Designing a nanobody against an archaeal sulfopyruvate decarboxylase

The target is sulfopyruvate decarboxylase from Archaea: MKRVDILRVVLRVAVETKGFIISNIGFTSRELYHIGDRDANFYMLGSMGMCGSIALGLAVSLPAKKIIAIEGDGSILMNLGSLATAANIAPANLTILIVDNEAHSSTGFQPTFTAGVTDLAAVAEGAGIKDVATVHDVNELESKLSDALRSDNLTLIVAKSEKSWEDVPVIDLDPVKIKNRFISALRADSEE

The starting nanobody, numbered sequentially rather than by an antibody scheme: QVQLQESGGGLVQAGGSLRLSCAASGSISIVYEMGWYRQAPGKQRELLASITYYGTLYYADSVKDRFTISRDNAKNTVYLQINSLKPEDTAVYYCNSLVLYPSGTAAAYWGQGTQVTVSS

In silico complex, binder last:
Amino acid sequence: MKRVDILRVVLRVAVETKGFIISNIGFTSRELYHIGDRDANFYMLGSMGMCGSIALGLAVSLPAKKIIAIEGDGSILMNLGSLATAANIAPANLTILIVDNEAHSSTGFQPTFTAGVTDLAAVAEGAGIKDVATVHDVNELESKLSDALRSDNLTLIVAKSEKSWEDVPVIDLDPVKIKNRFISALRADSEE
Amino acid sequence: QVQLQESGGGLVQAGGSLRLSCAASGSISIVYEMGWYRQAPGKQRELLASITYYGTLYYADSVKDRFTISRDNAKNTVYLQINSLKPEDTAVYYCNSLVLYPSGTAAAYWGQGTQVTVSS
């Protein structure tokens, strides 16, 4: 799969389920912004490896909201301990999506360990996450992601991606604006 | 609110072709993406093709050589040309749209579906 097609599926399912997206730093966030920006998209602009931890905190704090974390394989490898934390808390409203292209596309040509021997789905299962899947096409992804967002289970999905990226500009939104609109979107759904 | 109306389904012999149409009407802002799905009885819904506001295309591998999606922006209509039809293409075909509003909100809409039946 191309990362852009993965992100199009994530956006469509999030819109259908009223899900909130926390998106990893770099090309993942830049591509998602270009694909379809909305107030319920939160783009990480710093701190690689923190996307899942922020999403976990939101899922715990807001159990009625559906939270989707989009991680890169490089980012999750920098904080594998976060998988054990997620597994032990097991928030029913969190879905973790790992875009695994075996490279750090935001930093250019550096391979990740998933180009070697590391299997992130097996690591997640070993950390205690009970609902784990690897998907290789857009229809598998859409089916699994839709089921996850309609279920009451912590789910982790590894989406195998081609080593590719879109030539998209850097996000030109103020980070404070991104935060404020995201918080407002979280509150607006509650007050409806 | 956006309403989607599919047409162009029917009965066709194997090797035949159909052109499906989906007209969008109502309160339309940015229709970011329009696409076609199908669902056979007892099967999961399958994304076949989609087209974004910017003209970015997607085709499922199962259909990429036989199906062509296109859009007429003046009519707010998306088309699916389905060629070299096989009995396994028999399904209800659904139109979908993803709309992004200036308010920062978004919504997805579905048509009622149109039946395609391919006889051997």

All structures and binding effects described here are computed predictions, and none is a measurement.

1. What happens when the nanobody framework takes p.Asn96Gln? Predicted binding is greatly reduced. Asn96 only grazes target Arg12 and Glu16, yet with glutamine the calculation finds no reliable placement for the nanobody. The amide is retained, so the extra methylene may be hard to accommodate. The starting design remains the template, the best design so far and the basis for the next variant.

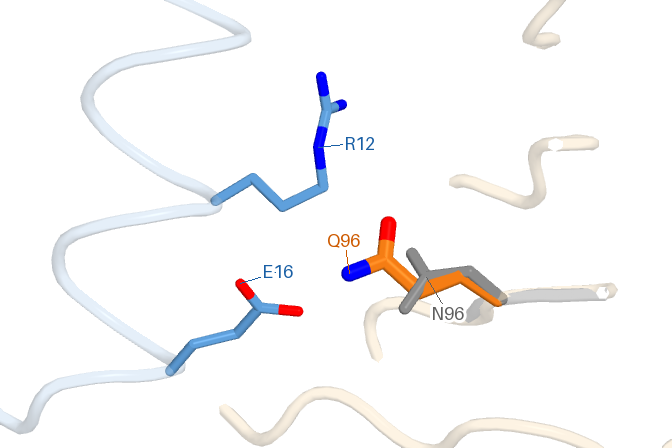
The p.Asn96Gln variant laid onto the template's pose, with the old side chain gray, the new one orange, and target Arg12 and Glu16 blue. Throughout, dashed lines are the polar contacts of just the one model drawn; the text goes by what most predictions agree on, which may be fewer bonds.

2. How do p.Glu33Met in CDR1, p.Thr56Pro in CDR2 and p.Leu100Ile in CDR3 fare together? They are strongly disfavored by the calculation. In the template, Glu33 forms salt bridges with target Arg8 and Arg12, Thr56 brushes Arg8, and Leu100 rests on target Gly36. The variant's position on the target is uncertain. Proline might distort CDR2, but no single substitution can be blamed.

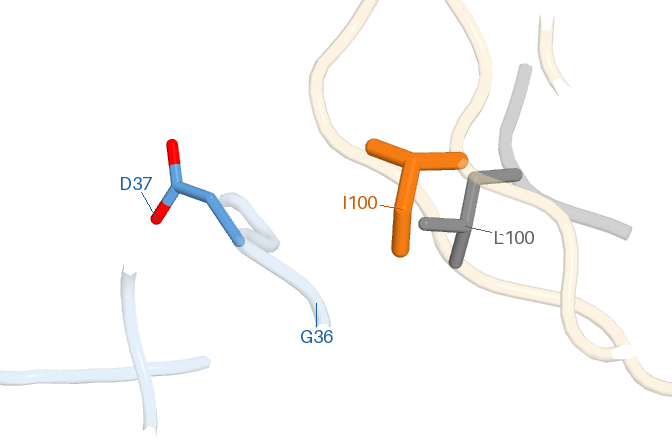
The p.Leu100Ile substitution beside target Gly36 and Asp37.

3. What about p.Tyr32Val, p.Ser50Gln and p.Ala106Trp, again one in each CDR? This set is expected to hurt badly. Tyr32 lies against target Ile35 and hydrogen-bonds to its backbone, Ser50 hydrogen-bonds to target Arg8, and Ala106 sits on target Val15. No dependable complex emerges for the variant, perhaps because enlarging two small side chains crowds the interface.

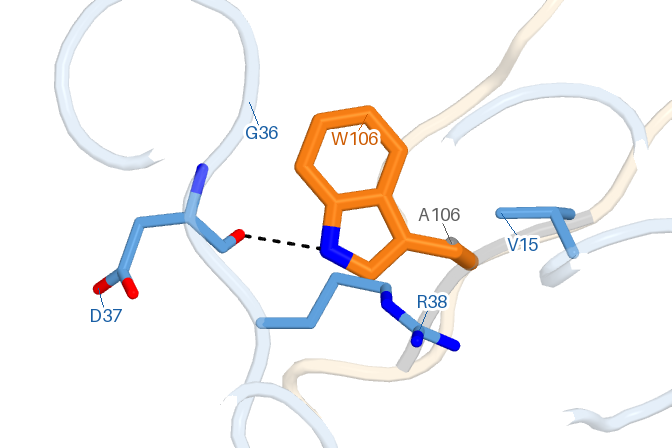
The p.Ala106Trp substitution with target Val15, Gly36, Asp37 and Arg38.

4. Does combining p.Glu33Trp, p.Ser50Glu and CDR3's p.Ala108Trp help or hurt? Predicted binding falls sharply. The variant replaces both of the nanobody's polar partners for target Arg8, along with the alanine lying against target Glu16. Glu50 could in principle pair with arginine, but the docking is too uncertain to tell. The tryptophans may simply be too bulky.

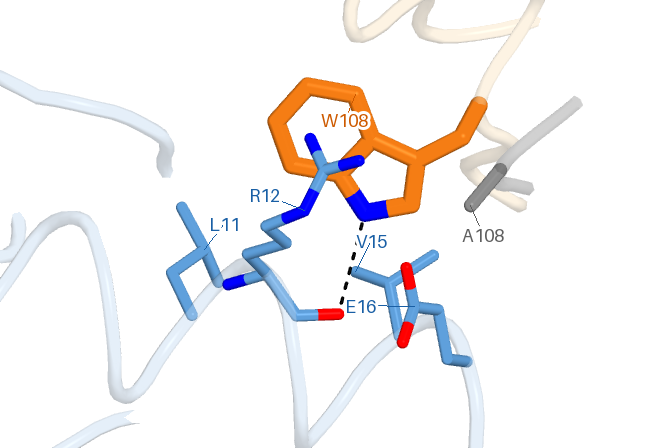
The p.Ala108Trp substitution near target Leu11, Arg12, Val15 and Glu16.

5. What follows from p.Glu33Asp, p.Thr56Leu and, in CDR3, p.Ala107Asp? Predicted binding is greatly improved, and this variant becomes the template. The shorter Asp33 keeps the salt bridge to target Arg8 but gives up Arg12. Leu56 packs against target Val4 and Glu166 and hydrogen-bonds to Arg8 through its backbone, while Asp107, like the alanine, only skims target Val15. Nanobody Tyr32 and Tyr54 gain packing on target Gly36 and His34 respectively, though Tyr32 loses its hydrogen bond and Leu100 leaves Gly36. Leucine's longer nonpolar reach is a plausible contributor, but the three substitutions share the credit.

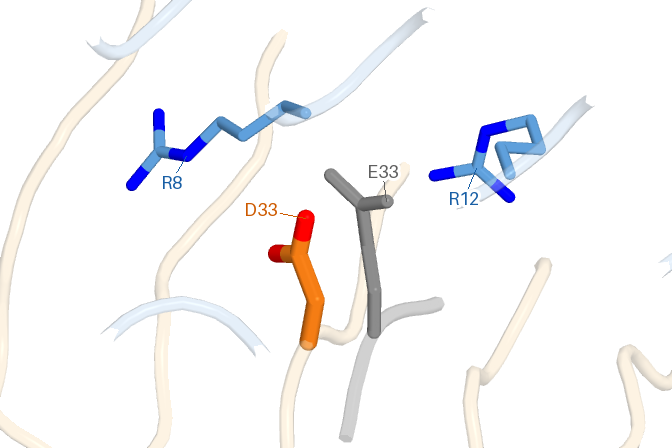
The p.Glu33Asp substitution with target Arg8 and Arg12.

6. How does this template respond to p.Leu57Val and p.Tyr58Ser in CDR2 with p.Gly104Arg in CDR3? Its predicted binding is reduced. Position 57 stays peripheral, while Ser58 trades the ring's packing on target Asp5 and Val138 for a hydrogen bond to Asp5. Arg104 replaces a backbone hydrogen bond to target Asp39 with salt bridges to Asp37 and Asp39, but also approaches target Arg181. Lost packing and charge repulsion may outweigh the new polar contacts.

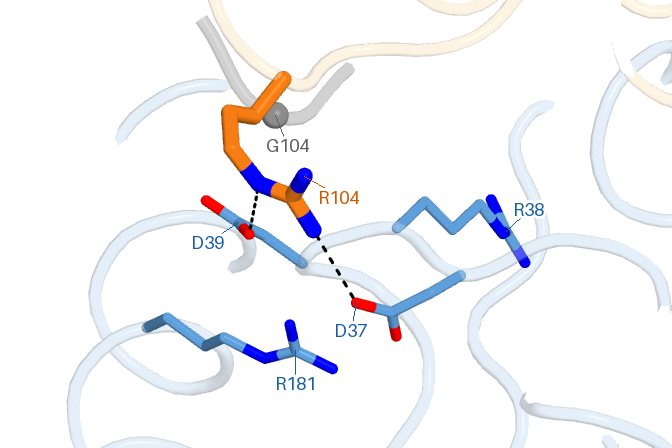
The p.Gly104Arg substitution among target Asp37, Arg38, Asp39 and Arg181.

7. What is the effect of p.Tyr32Arg, p.Tyr54His and p.Leu98Arg, spread across the three CDRs? The calculation strongly disfavors them. In the template, Tyr32 covers target Gly36 and Asp37, Tyr54 meets His34, and Leu98 lies on Leu11 and Val15. The variant cannot be placed with confidence. One likely difficulty is that Arg98 brings a charge to a hydrophobic patch of helix, close to target Arg12.

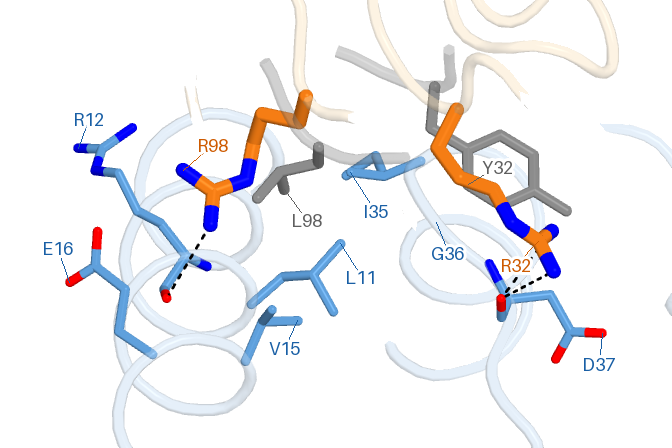
The p.Leu98Arg and p.Tyr32Arg substitutions with target Leu11, Arg12, Val15, Gly36 and Asp37.

8. And p.Ala108Pro alone? It is expected to hurt severely. Ala108 fits against target Glu16, whereas the proline variant has no convincing docked arrangement. Proline restricts the backbone and removes its amide hydrogen, which could disturb the shape of this end of CDR3.

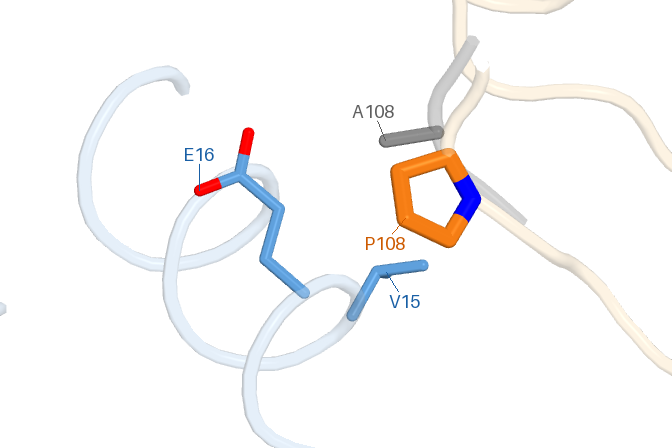
The p.Ala108Pro substitution beside target Val15 and Glu16.

9. What do p.Ser29Tyr in CDR1 and p.Pro102Arg in CDR3 do? Predicted binding is improved, and both are carried forward. Neither position makes lasting contact with the target before or after, although nanobody Leu56 gains packing against target His34. An indirect effect on loop shape is possible, but the contacts do not really explain the gain.

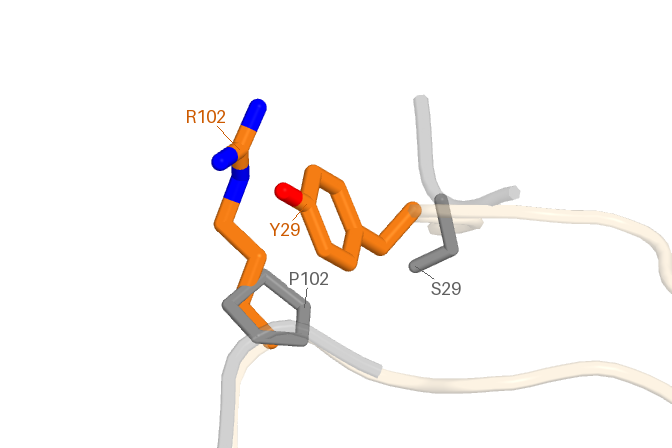
The p.Ser29Tyr and p.Pro102Arg substitutions, with no target residue near enough to draw.

10. How does the CDR2 pair p.Ser50Gln and p.Leu56Trp compare with this template? Predicted binding is much reduced. Gln50 leans on target Arg8 without the hydrogen bond that serine makes. Trp56 keeps the backbone bond to Arg8 and, leaving target His34, spreads over Val4, Ile35, Glu166 and Val168. Wider contact is therefore no guarantee of a better prediction, and the lost hydrogen bond or the added bulk may be responsible.

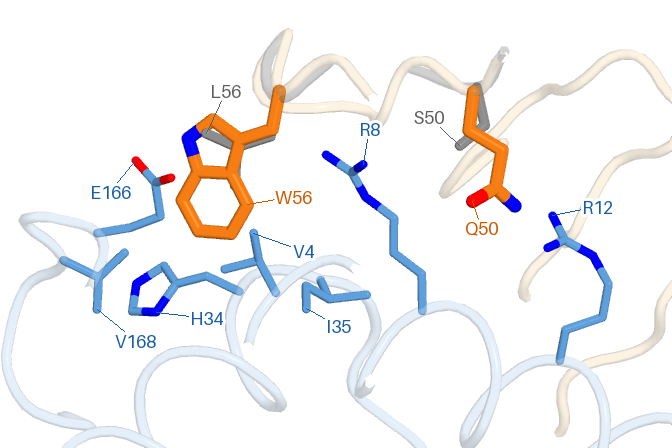
The p.Leu56Trp and p.Ser50Gln substitutions with target Val4, Arg8, His34, Ile35, Glu166 and Val168.

11. What if CDR2 takes p.Tyr54Gly and p.Leu56Ser? Predicted binding is essentially unchanged, and the template is retained. Gly54 loses touch with target His34, and nanobody Leu100 comes away from target Arg38. Ser56 gives up packing on target His34 and Glu166, but keeps the backbone bond to Arg8 and adds another through its hydroxyl. That bond may offset the missing packing.

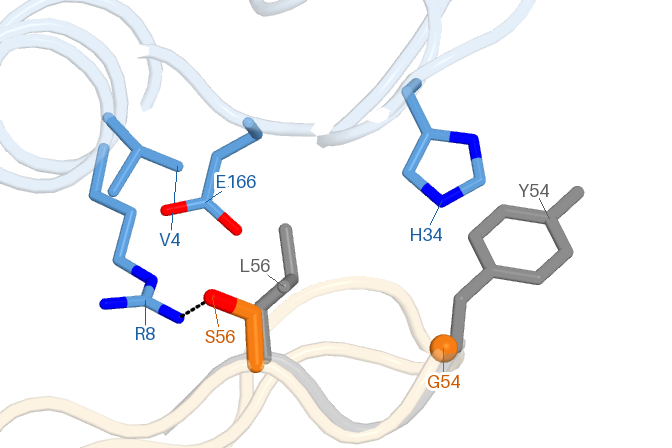
The p.Leu56Ser and p.Tyr54Gly substitutions with target Val4, Arg8, His34 and Glu166.

12. Where do p.Tyr32Phe, p.Ser50Val and p.Asn96Gln lead? They bring a large reduction in predicted binding. Tyr32 packs against target Gly36 and Asp37 and bonds to the Asp37 backbone, whereas Phe32 has no persistent contact. Val50 touches target Arg8 without a hydrogen bond, and Gln96 presses on Arg12. Nanobody Leu56 also loses its bond to Arg8, and Leu100 and Ala106 leave target Arg38. Since p.Asn96Gln alone is strongly disfavored in the starting design, it could account for much of this.

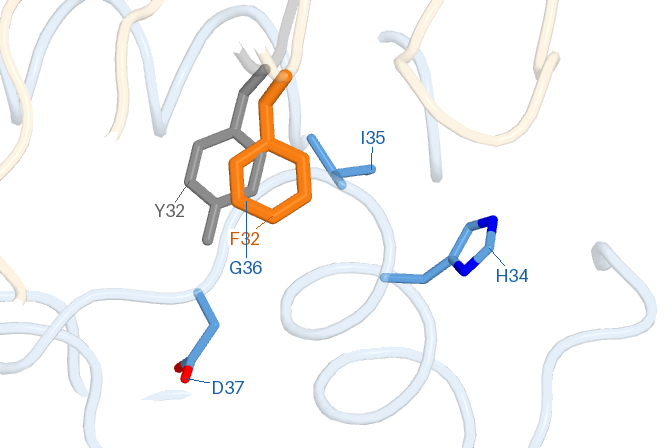
The p.Tyr32Phe substitution beside target His34, Ile35, Gly36 and Asp37.

13. What does the calculation make of p.Leu56Pro with p.Asn96Ser? It heavily disfavors the pair. Pro56 loses leucine's packing and its backbone bond to target Arg8. Ser96 gains a hydrogen bond to target Arg12 and nanobody Asp33 gains packing on Arg8, but nanobody Tyr37 no longer packs against Arg12 and Tyr32 releases target Asp37. Proline may reshape CDR2, though serine's part cannot be separated out.

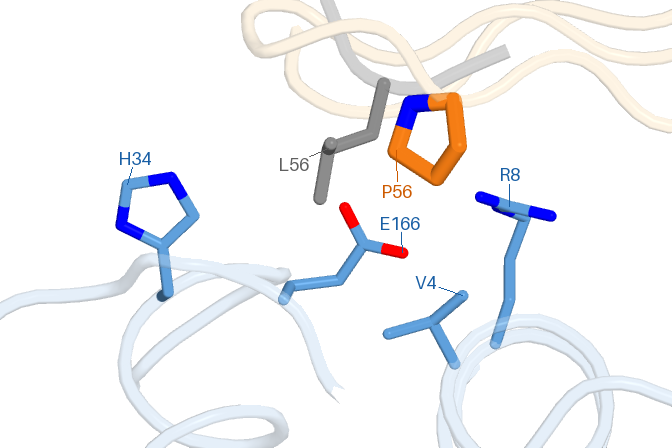
The p.Leu56Pro substitution with target Val4, Arg8, His34 and Glu166.

14. How about p.Tyr58Asp with p.Leu100Tyr? Together they are expected to hurt greatly. Tyr58 spans target Asp5, Arg8 and Val138, and Leu100 rests against target Arg38. The variant yields no trustworthy complex. Aspartate removes a broad ring and puts a negative charge near target Asp5, a plausible penalty, although the larger Tyr100 may also fit poorly.

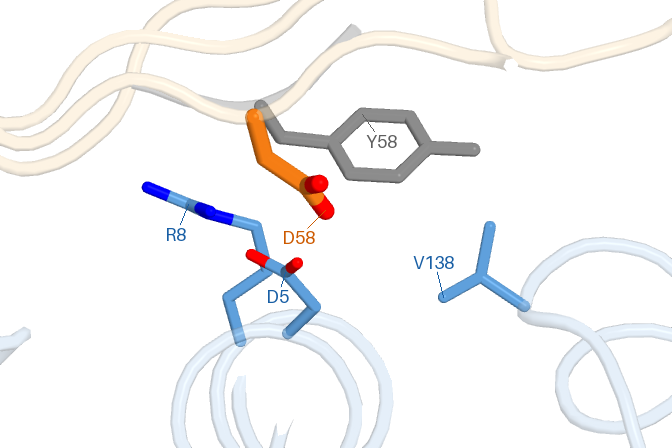
The p.Tyr58Asp substitution, with the variant laid onto the template's pose, near target Asp5, Arg8 and Val138.

15. What comes of p.Tyr32Leu by itself? It is favored by the calculation and joins the template. Leu32 stays on target Gly36 while giving up both the packing and the hydrogen bond at Asp37. Nanobody Thr52 now meets target Ile35, and Leu56 shifts from target His34 to Val4. The smaller side chain may let neighboring CDR2 settle more comfortably, and tyrosine's hydrogen bond appears dispensable.

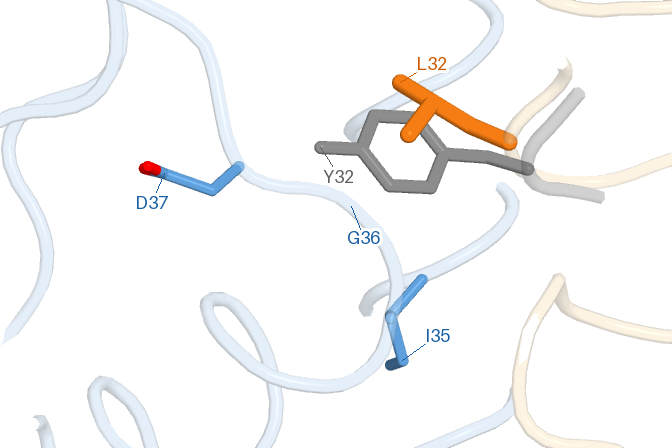
The p.Tyr32Leu substitution beside target Ile35, Gly36 and Asp37.

16. How does p.Leu57Val fare on its own? Predicted binding is about the same, so the template keeps leucine. Leu57 brushes target Arg8, and Val57 makes equally faint contact with Asp5 and Arg8. This suggests that the loss in variant 6 comes from its other substitutions.

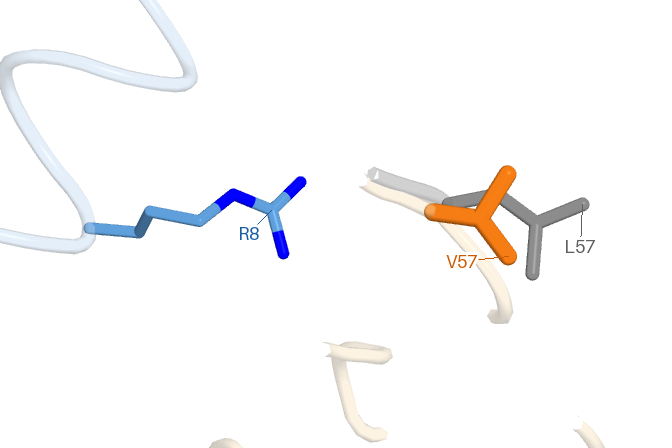
The p.Leu57Val substitution near target Arg8.

17. What happens with p.Asp33Met? Predicted binding is effectively unchanged, and Asp33 stays. Methionine replaces the salt bridge to target Arg8 with packing against the same residue. Its flexible nonpolar chain may compensate by lying along the arginine, so charge seems optional here. Methionine at this position is therefore a doubtful explanation for variant 2, although that template differs.

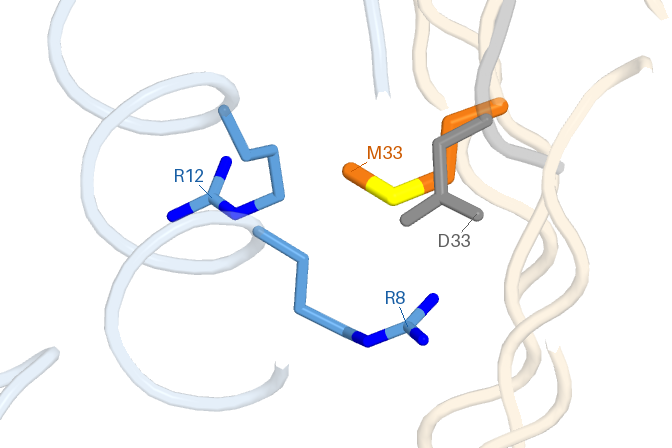
The p.Asp33Met substitution with target Arg8 and Arg12.

18. And p.Ile51Val in CDR2? The calculation has no clear preference, and the template stands. Ile51 scarcely reaches target Arg8 and Val51 makes no sustained contact, so trimming one carbon probably removes little of value.

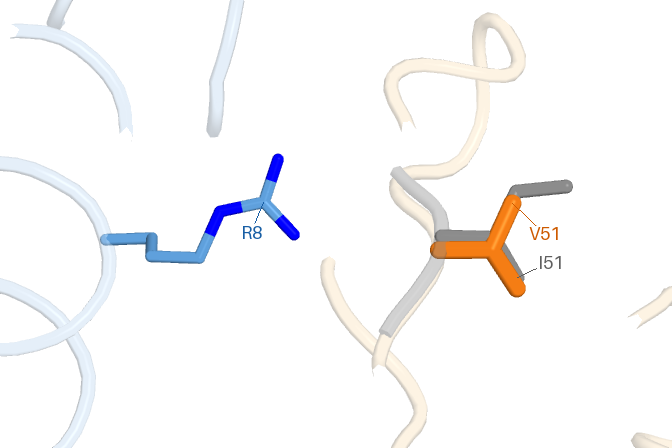
The p.Ile51Val substitution near target Arg8.

The best design overall is variant 15, which carries p.Ser29Tyr, p.Tyr32Leu, p.Glu33Asp, p.Thr56Leu, p.Pro102Arg and p.Ala107Asp. Its predicted binding is greatly improved over the start, and its interface is modelled with confidence.

Its sequence: QVQLQESGGGLVQAGGSLRLSCAASGSIYIVLDMGWYRQAPGKQRELLASITYYGLLYYADSVKDRFTISRDNAKNTVYLQINSLKPEDTAVYYCNSLVLYRSGTADAYWGQGTQVTVSS

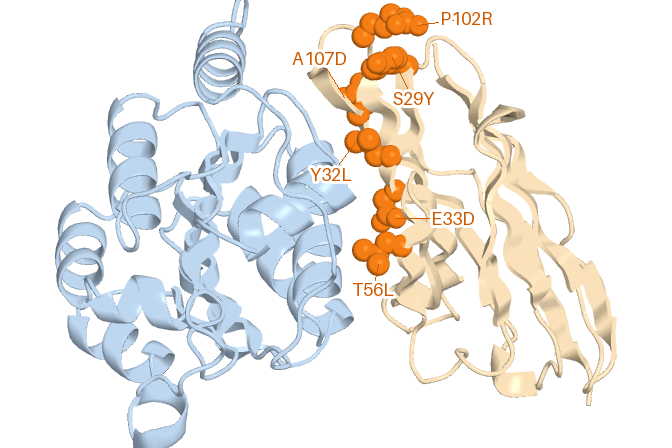
The whole final complex, with the target pale blue, the nanobody pale orange, and side chains that differ from the start as orange spheres.

The predictions favor a binder that surrounds target Arg8. Nanobody Ser50 supplies a small hydrogen-bonding side chain, and Tyr58 a ring that also covers target Asp5 and Val138. Every variant replacing either is disfavored, though always in combination with other substitutions. Position 33 accepts aspartate or methionine. Leucine suits position 56, against target Val4 and Glu166, and serine is tolerated there alongside Gly54.

Elsewhere, the favored design uses modest nonpolar side chains: Leu32 on target Gly36, Leu98 and Ala106 on the patch around target Val15, Leu100 on target Arg38, and Ala108 on target Glu16. Polar links complete the modelled interface. Nanobody Tyr37 and Trp110 hydrogen-bond to target Arg12 and Glu16, the backbones of Leu47 and Gly104 bond to target Asn139 and Asp39, and Asp107 pairs with target Lys18. None of these links is tested alone. Nanobody Tyr29 and Arg102 are favored as a pair despite making no steady contact.

The clearest things to avoid, according to the calculation, are glutamine at nanobody position 96 and proline at 108. With less certainty, the combined variants also argue against proline at 56, a charge at 58 or 98, and tryptophan in place of the small alanines at 106 and 108.